User: The target is an HTH arsR-type domain-containing protein from the Terrabacteria group.

Target: MPIIEELAAAVSLFHSLADPSRLLILRRLGQSEARVRDLTDELGLAQSTVSEHVACLRDCGLVTARAEGRQNFYSVATPEVLDVLESAQQLLASTGHKVDLCTTYGSQTR

Starting binder: SNYSIEDIAFVVEIFIDYLLENVPGWKDLLKKLRKMTKKIKKDKKEKHEKKNKRMLLAILVILVSIMVANGIDPLKVLKEAKAKQ

Predicted starting complex, target first:
Amino acid sequence: MPIIEELAAAVSLFHSLADPSRLLILRRLGQSEARVRDLTDELGLAQSTVSEHVACLRDCGLVTARAEGRQNFYSVATPEVLDVLESAQQLLASTGHKVDLCTTYGSQTR
Amino acid sequence: SNYSIEDIAFVVEIFIDYLLENVPGWKDLLKKLRKMTKKIKKDKKEKHEKKNKRMLLAILVILVSIMVANGIDPLKVLKEAKAKQ
């Protein structure tokens, strides 16, 4: 079915968001734009890890870059994704699962 | 591409059915998500369309999260569902 292939990109996008570090980065970028250095300092993640996740989020179209001199400031390209993530957390809470999706993946993924 | 409620719900129902059959620890949540999906599919009110799409996408995020936590590749599940048709 053409519908399954058209949705494959959306499923791949949500699959890529199942990484706890990537979700933390995306949620932080939803607050304000940031450089890779800001993300490593604030989130306690290695620079290579942050750079790799930001590149993946940018390739998926979730994050955009603004060049200013020699620095890139990253931000969320489509804020609706943050609303979807918040709605998913609210659904989990309403069904008796009181778990932050980021925290749950972080505790189960090393 | 701009997906319709029916498009998103189709994928959601495939994932719910797969998880109910293959992952034992989430039965109550999956049944609630299935009921919500069916309710959303029946809601034809134009003023609810944006909210209903967001809720279906939120359900999809939950299902993909469960799949990843259990070592299940969502794209493989979709390809297997296509092969059965």

All structures and binding changes here are computed predictions, not laboratory measurements.

What do Val11Phe and Pro74Ile do to the binder?

Reply: Computed binding stays about the same. In helix 1, Val11 rests on target Leu7, whereas Phe11 meets target Ile3. In helix 4, Pro74 lies against target His15, whereas Ile74 only grazes target Ile4. The binder shifts, gaining hydrogen bonds to target Ile3 and Ser94 and losing one to target Tyr105, changes that may offset each other. The starting binder remains the template for the next design.

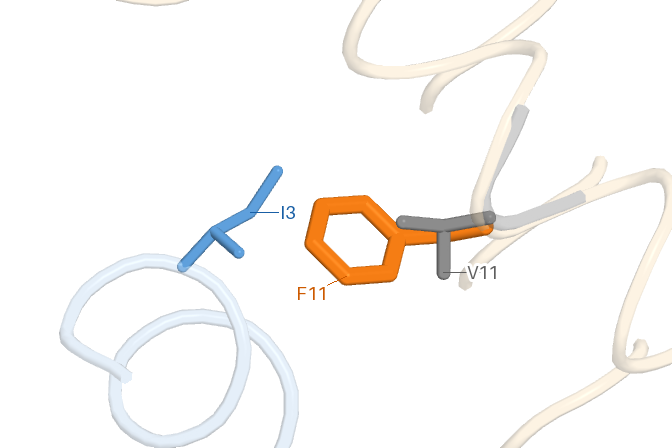
Val11Phe near target Ile3, with the old binder laid onto the new pose, the old side chain gray, the new one orange and target residues blue. These views use one predicted model apiece and draw its polar contacts as dashes; the text counts only contacts that most of the models share.

User: What about Arg54Lys with Ala58Gln?

Reply: Predicted affinity decreases. In helix 3, Arg54 touches target Asp83 and hydrogen-bonds to target Ser87, while Ala58 sits against target Ser87 and Ala88. The design has no reliable pose, so its contacts are unknown. Glutamine may crowd the alanine's spot, or lysine may miss the hydrogen bond.

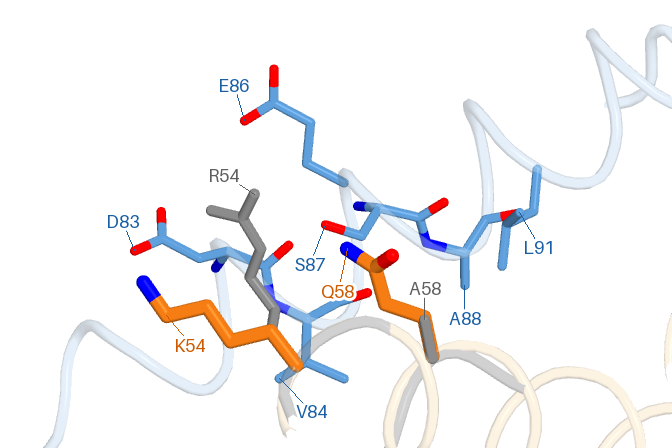
Arg54Lys and Ala58Gln laid onto the template's pose, near target Asp83, Ser87 and Ala88.

User: And Leu57Glu?

Reply: It is predicted to be deleterious. Leu57, in helix 3, lies against target Phe14 and Val84. The variant cannot be placed with confidence, but burying a charge against those hydrophobic side chains is probably costly.

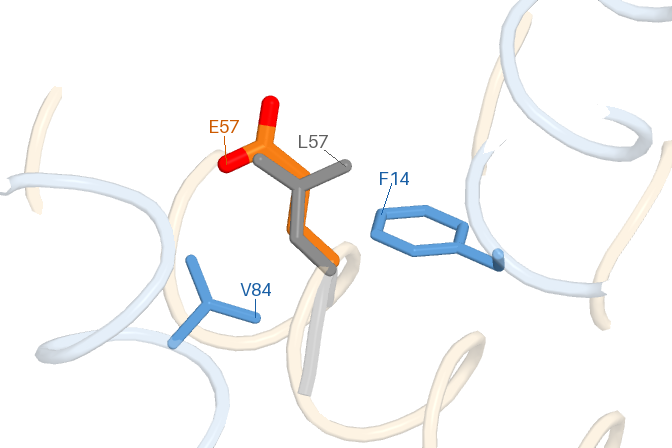
Leu57Glu beside target Phe14 and Val84.

User: How does Leu29Tyr with Pro74Val fare?

Reply: It comes out behind in the prediction. Leu29, in helix 2, nestles among target Leu92, Thr95 and His97, and Pro74 meets target His15. Tyrosine might be too bulky, though with two substitutions and an uncertain pose the cause stays open.

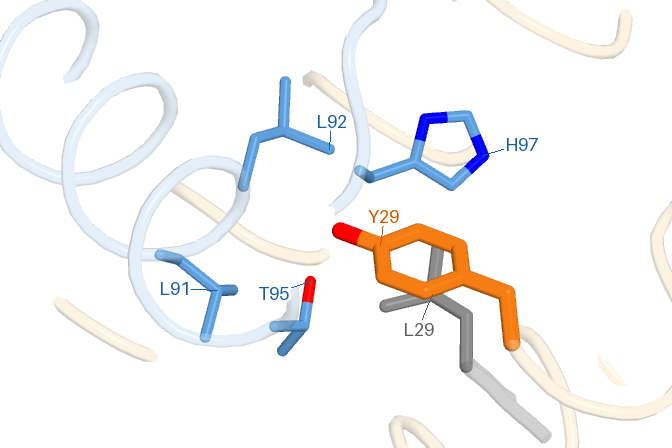
Leu29Tyr among target Leu92, Thr95 and His97.

User: What happens with Ile62Tyr and Val64Tyr?

Reply: Computed binding goes down. Both sit in helix 3, Ile62 against target Ala88, Leu91 and Leu92, and Val64 against target Phe14 and His15. No dependable pose emerges; two large rings may not fit where compact branched side chains do.

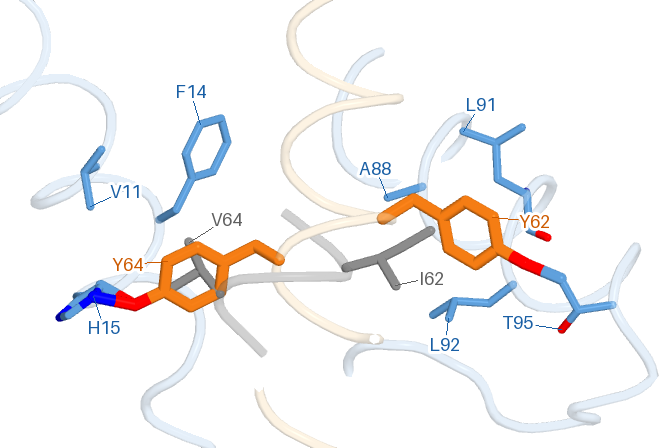
Ile62Tyr and Val64Tyr near target Phe14, His15, Ala88, Leu91 and Leu92.

User: What does Leu57Phe do?

Reply: This design is predicted to bind more tightly, and it becomes the template. Phe57 keeps leucine's partners, target Phe14 and Val84, and its ring probably covers that hydrophobic patch more fully. Elsewhere, binder Trp26, Leu33 and Val61 gain contacts with target Val99, Leu91 and Leu85 respectively, while binder Met55 eases away from target Leu91.

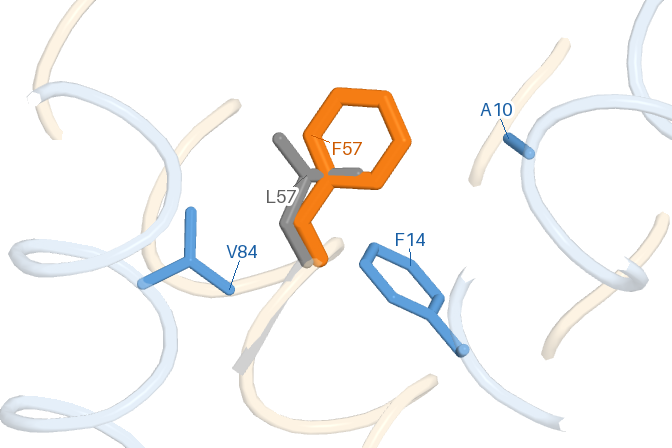
Leu57Phe beside target Ala10, Phe14 and Val84.

User: And Phe57Tyr?

Reply: Predicted affinity decreases, so Phe57 stays. Tyrosine adds only a hydroxyl to the ring facing target Phe14 and Val84, yet the pose becomes uncertain. Together with the glutamate result, this suggests the patch tolerates polar groups poorly.

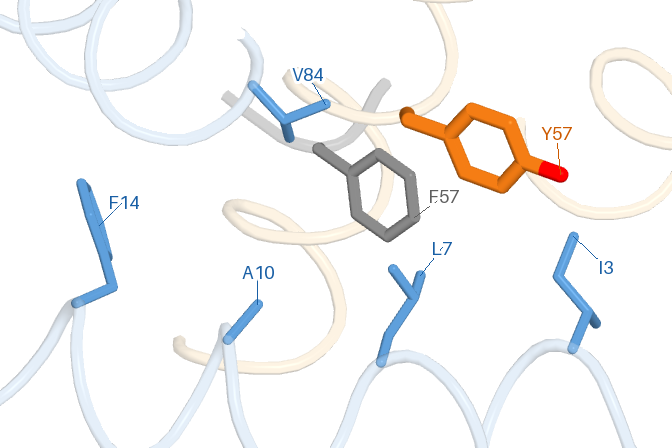
Phe57Tyr near target Leu7, Ala10, Phe14 and Val84.

User: What about Ala58Gln with Val61Leu?

Reply: Computed binding goes down sharply. In the template, Ala58 faces target Ser87 and Ala88, and Val61, a turn along helix 3, touches target Phe14, Leu85 and Ala88. The new contacts cannot be read reliably. Glutamine at 58 is again a suspect, but is not isolated here.

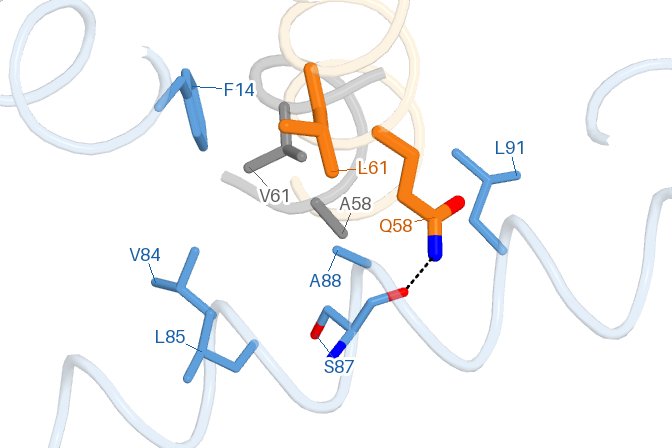
Ala58Gln and Val61Leu near target Phe14, Leu85, Ser87 and Ala88.

User: How about Met55Ser with Ala58Leu?

Reply: The pair comes out far behind in the prediction, without a trustworthy pose. Met55, also in helix 3, only brushes target Ser87 and Leu91, while Ala58 sits directly against that target helix. Leucine may be too large for the gap, although the serine could contribute.

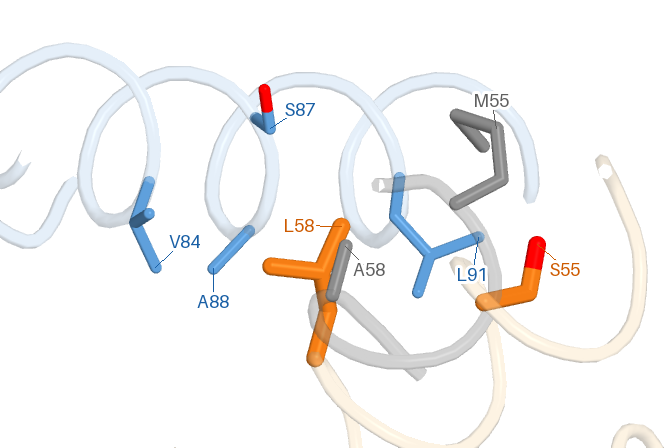
Met55Ser and Ala58Leu beside target Ser87, Ala88 and Leu91.

User: What do Ile8Leu and Ala83Lys give?

Reply: The design is predicted to bind more weakly. Ile8, in helix 1, grazes target Leu7, and Leu8 has no consistent partner. Neither residue at binder position 83, in helix 4, makes a lasting target contact. Binder Trp26 gains a contact with target His97, but these small differences do not explain the decline.

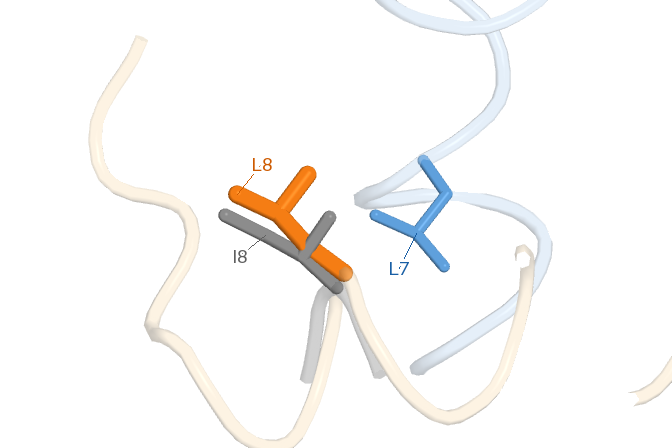
Ile8Leu near target Leu7.

User: What happens with Val61Phe and Lys82Ala?

Reply: Predicted affinity increases greatly, and both join Phe57 in the template. Val61 touches target Phe14, Leu85 and Ala88; Phe61 keeps the first two and reaches target Leu17, Leu23 and Leu101, apparently filling a hydrophobic pocket too deep for valine. In helix 4, Ala82 still touches target Ile4 but loses lysine's salt bridge to target Glu5. The ring seems the likelier cause, though no design separates the two.

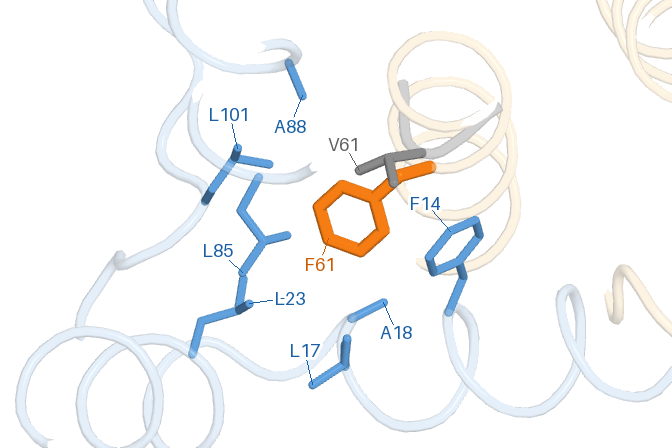
Val61Phe among target Phe14, Leu17, Leu23, Leu85 and Leu101.

User: And Trp26Tyr?

Reply: It is predicted to be neutral, so the template keeps Trp26. This loop residue leans on target His97, whereas tyrosine just skims target Leu101. The histidine contact seems to matter little.

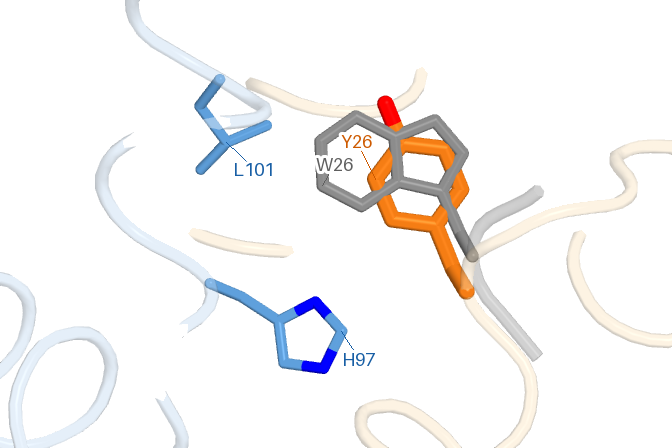
Trp26Tyr near target His97 and Leu101.

User: What does Ile14Thr do?

Reply: Computed binding is essentially unchanged, and the template stays. Neither side chain at this helix 1 position holds a steady contact with the target, which may be why a smaller, more polar residue is tolerated.

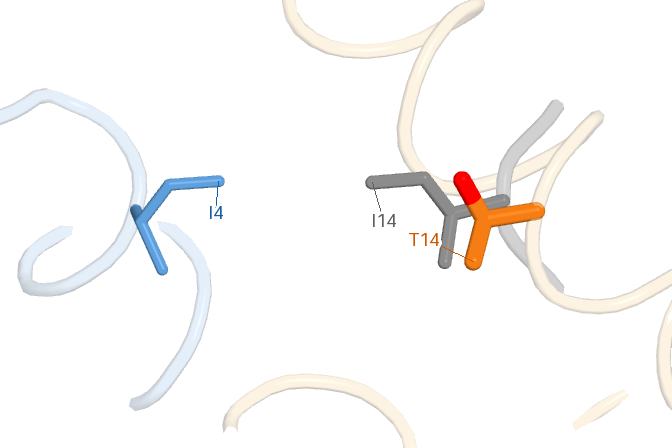
Ile14Thr with target Ile4.

User: How does Asp7Met fare?

Reply: It comes out level in the prediction and is not kept. Asp7, in helix 1, touches target Ile3, and methionine extends to target Glu6 and Leu7 as well. Meanwhile binder Pro74 and Leu75 lose contacts with target Val11 and Ser12 respectively, perhaps cancelling any benefit.

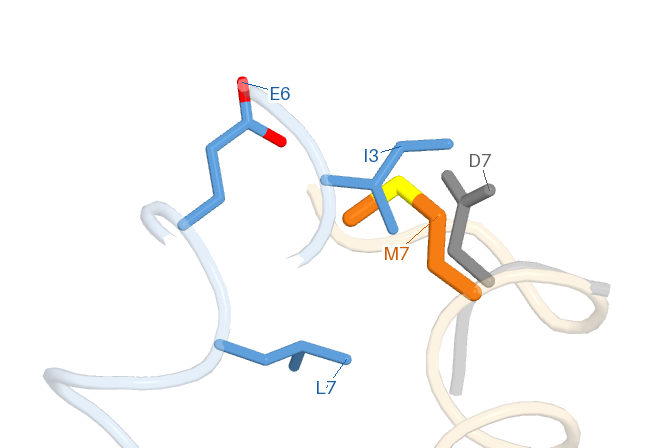
Asp7Met beside target Ile3, Glu6 and Leu7.

User: What about Ile14Val with Arg54Tyr?

Reply: The pair is predicted to be strongly deleterious. Binder position 14 still has no steady partner. Arg54 lies against target Asp83 and Val84 and hydrogen-bonds to target Ser87, while Tyr54 meets target Glu80 and Asp83 without that bond. Losing both the bond and a positive charge beside acidic residues is a plausible cause.

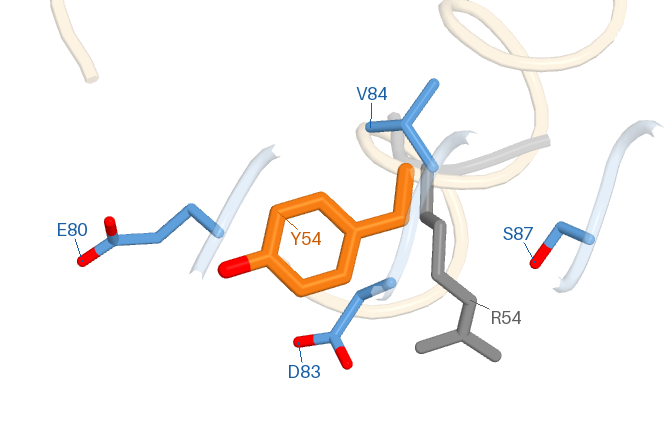
Arg54Tyr near target Glu80, Asp83, Val84 and Ser87.

User: And Leu29Ile with Arg54Trp?

Reply: Predicted affinity decreases steeply. Ile29 keeps target Leu92 and His97 but loses target Thr95. Trp54 rests on target Glu80 and Val84, giving up target Asp83 and the bond to target Ser87. Binder Leu33 and Met55 also part from target Leu91, though binder Ser65 gains a hydrogen bond to target Tyr105. Arginine's loss may again matter, but the substitutions are not separated.

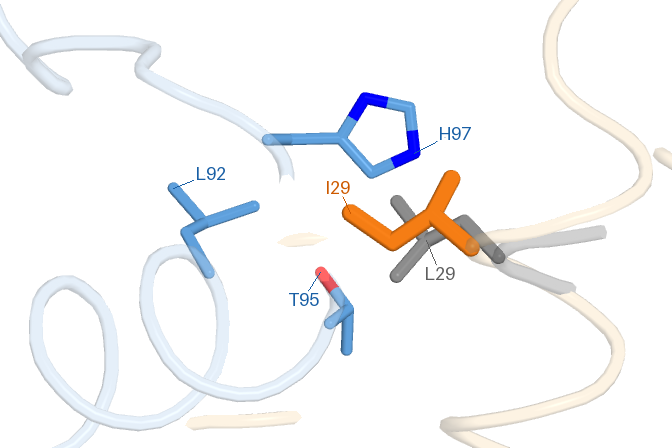
Leu29Ile among target Leu92, Thr95 and His97.

User: What do Ala58Phe and Leu75Val do?

Reply: This design is predicted to bind far more weakly. Ala58 adjoins target Ser87 and Ala88, and Leu75, in helix 4, covers target Ala8, Val11 and Ser12. The new pose is unreliable. Every design enlarging Ala58 falls behind, suggesting a lack of room, although each carries a second substitution.

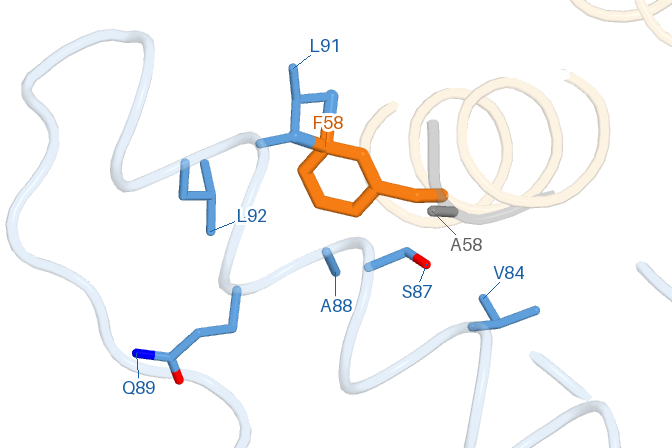
Ala58Phe near target Val84, Ser87, Ala88 and Leu91.

User: How about Ile59Trp with Val64Met?

Reply: Computed binding goes down a long way. In helix 3, Ile59 touches target Leu91, and Val64 meets target Phe14 and His15. Either larger side chain might crowd the interface, but the pose is too uncertain to say.

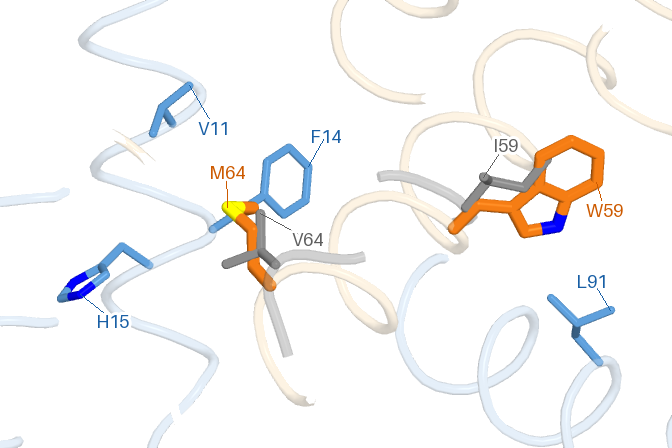
Ile59Trp and Val64Met near target Val11, Phe14, His15 and Leu91.

User: What happens with Asp7Asn and Ser65Tyr?

Reply: The pair comes out ahead in the prediction, and both enter the template. Asn7 touches target Ile3 just as aspartate does. Ser65, in helix 3, only grazes target Ala18, whereas Tyr65 lies against target Ala18, Leu23 and Tyr105 and hydrogen-bonds to the backbone of target Leu101. A ring with a polar tip seems to suit this edge of the pocket, though a contribution from Asn7 cannot be excluded.

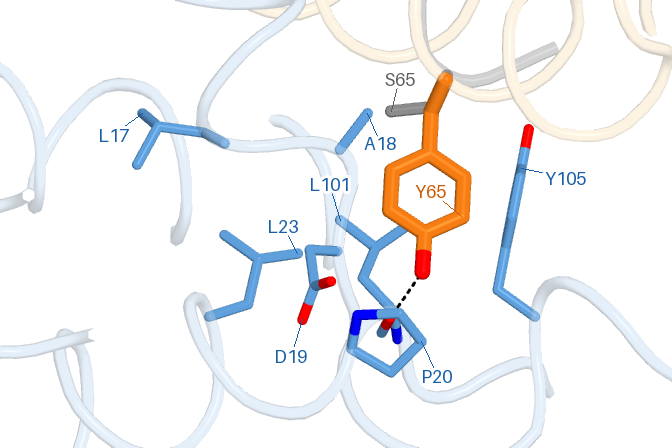
Ser65Tyr among target Ala18, Leu23, Leu101 and Tyr105.

User: Which design is best overall?

Reply: The one carrying Asp7Asn, Leu57Phe, Val61Phe, Ser65Tyr and Lys82Ala. It is predicted to bind far more tightly than the starting binder, with a confidently modelled interface.

Its sequence: SNYSIENIAFVVEIFIDYLLENVPGWKDLLKKLRKMTKKIKKDKKEKHEKKNKRMLFAILFILVYIMVANGIDPLKVLKEAAAKQ

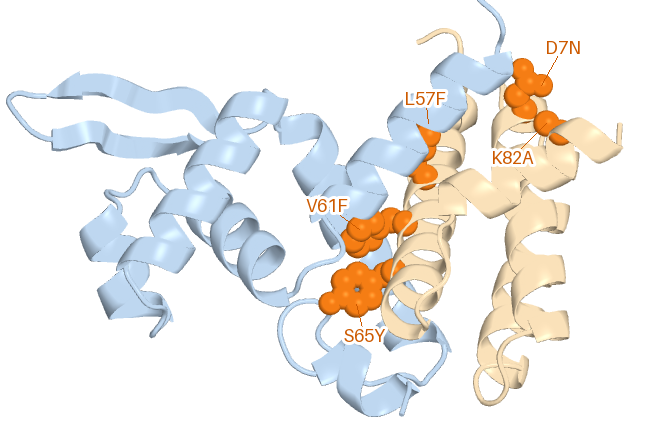
The whole final complex, with the target pale blue, the binder pale orange and side chains that differ from the start as orange spheres.

User: What does this target want from a binder?

Reply: The predictions favor a largely hydrophobic helix 3 with aromatic rings at particular sites: Phe57 against target Phe14 and Val84, Phe61 in the pocket lined by target Leu17, Leu23, Leu85 and Leu101, and Tyr65 hydrogen-bonding at its edge. Only Phe57 is supported by a substitution made alone.

They also favor Arg54 beside target Asp83 and Ser87, a tiny Ala58, and branched aliphatic residues at binder positions 59, 62 and 64, flanked by Leu29 and Leu75, all inferred from paired substitutions. Binder positions 7, 14 and 26 appear more forgiving. The predictions argue against polar groups at binder position 57, aromatic replacements for Arg54, and added bulk at 59, 62, 64 and especially 58.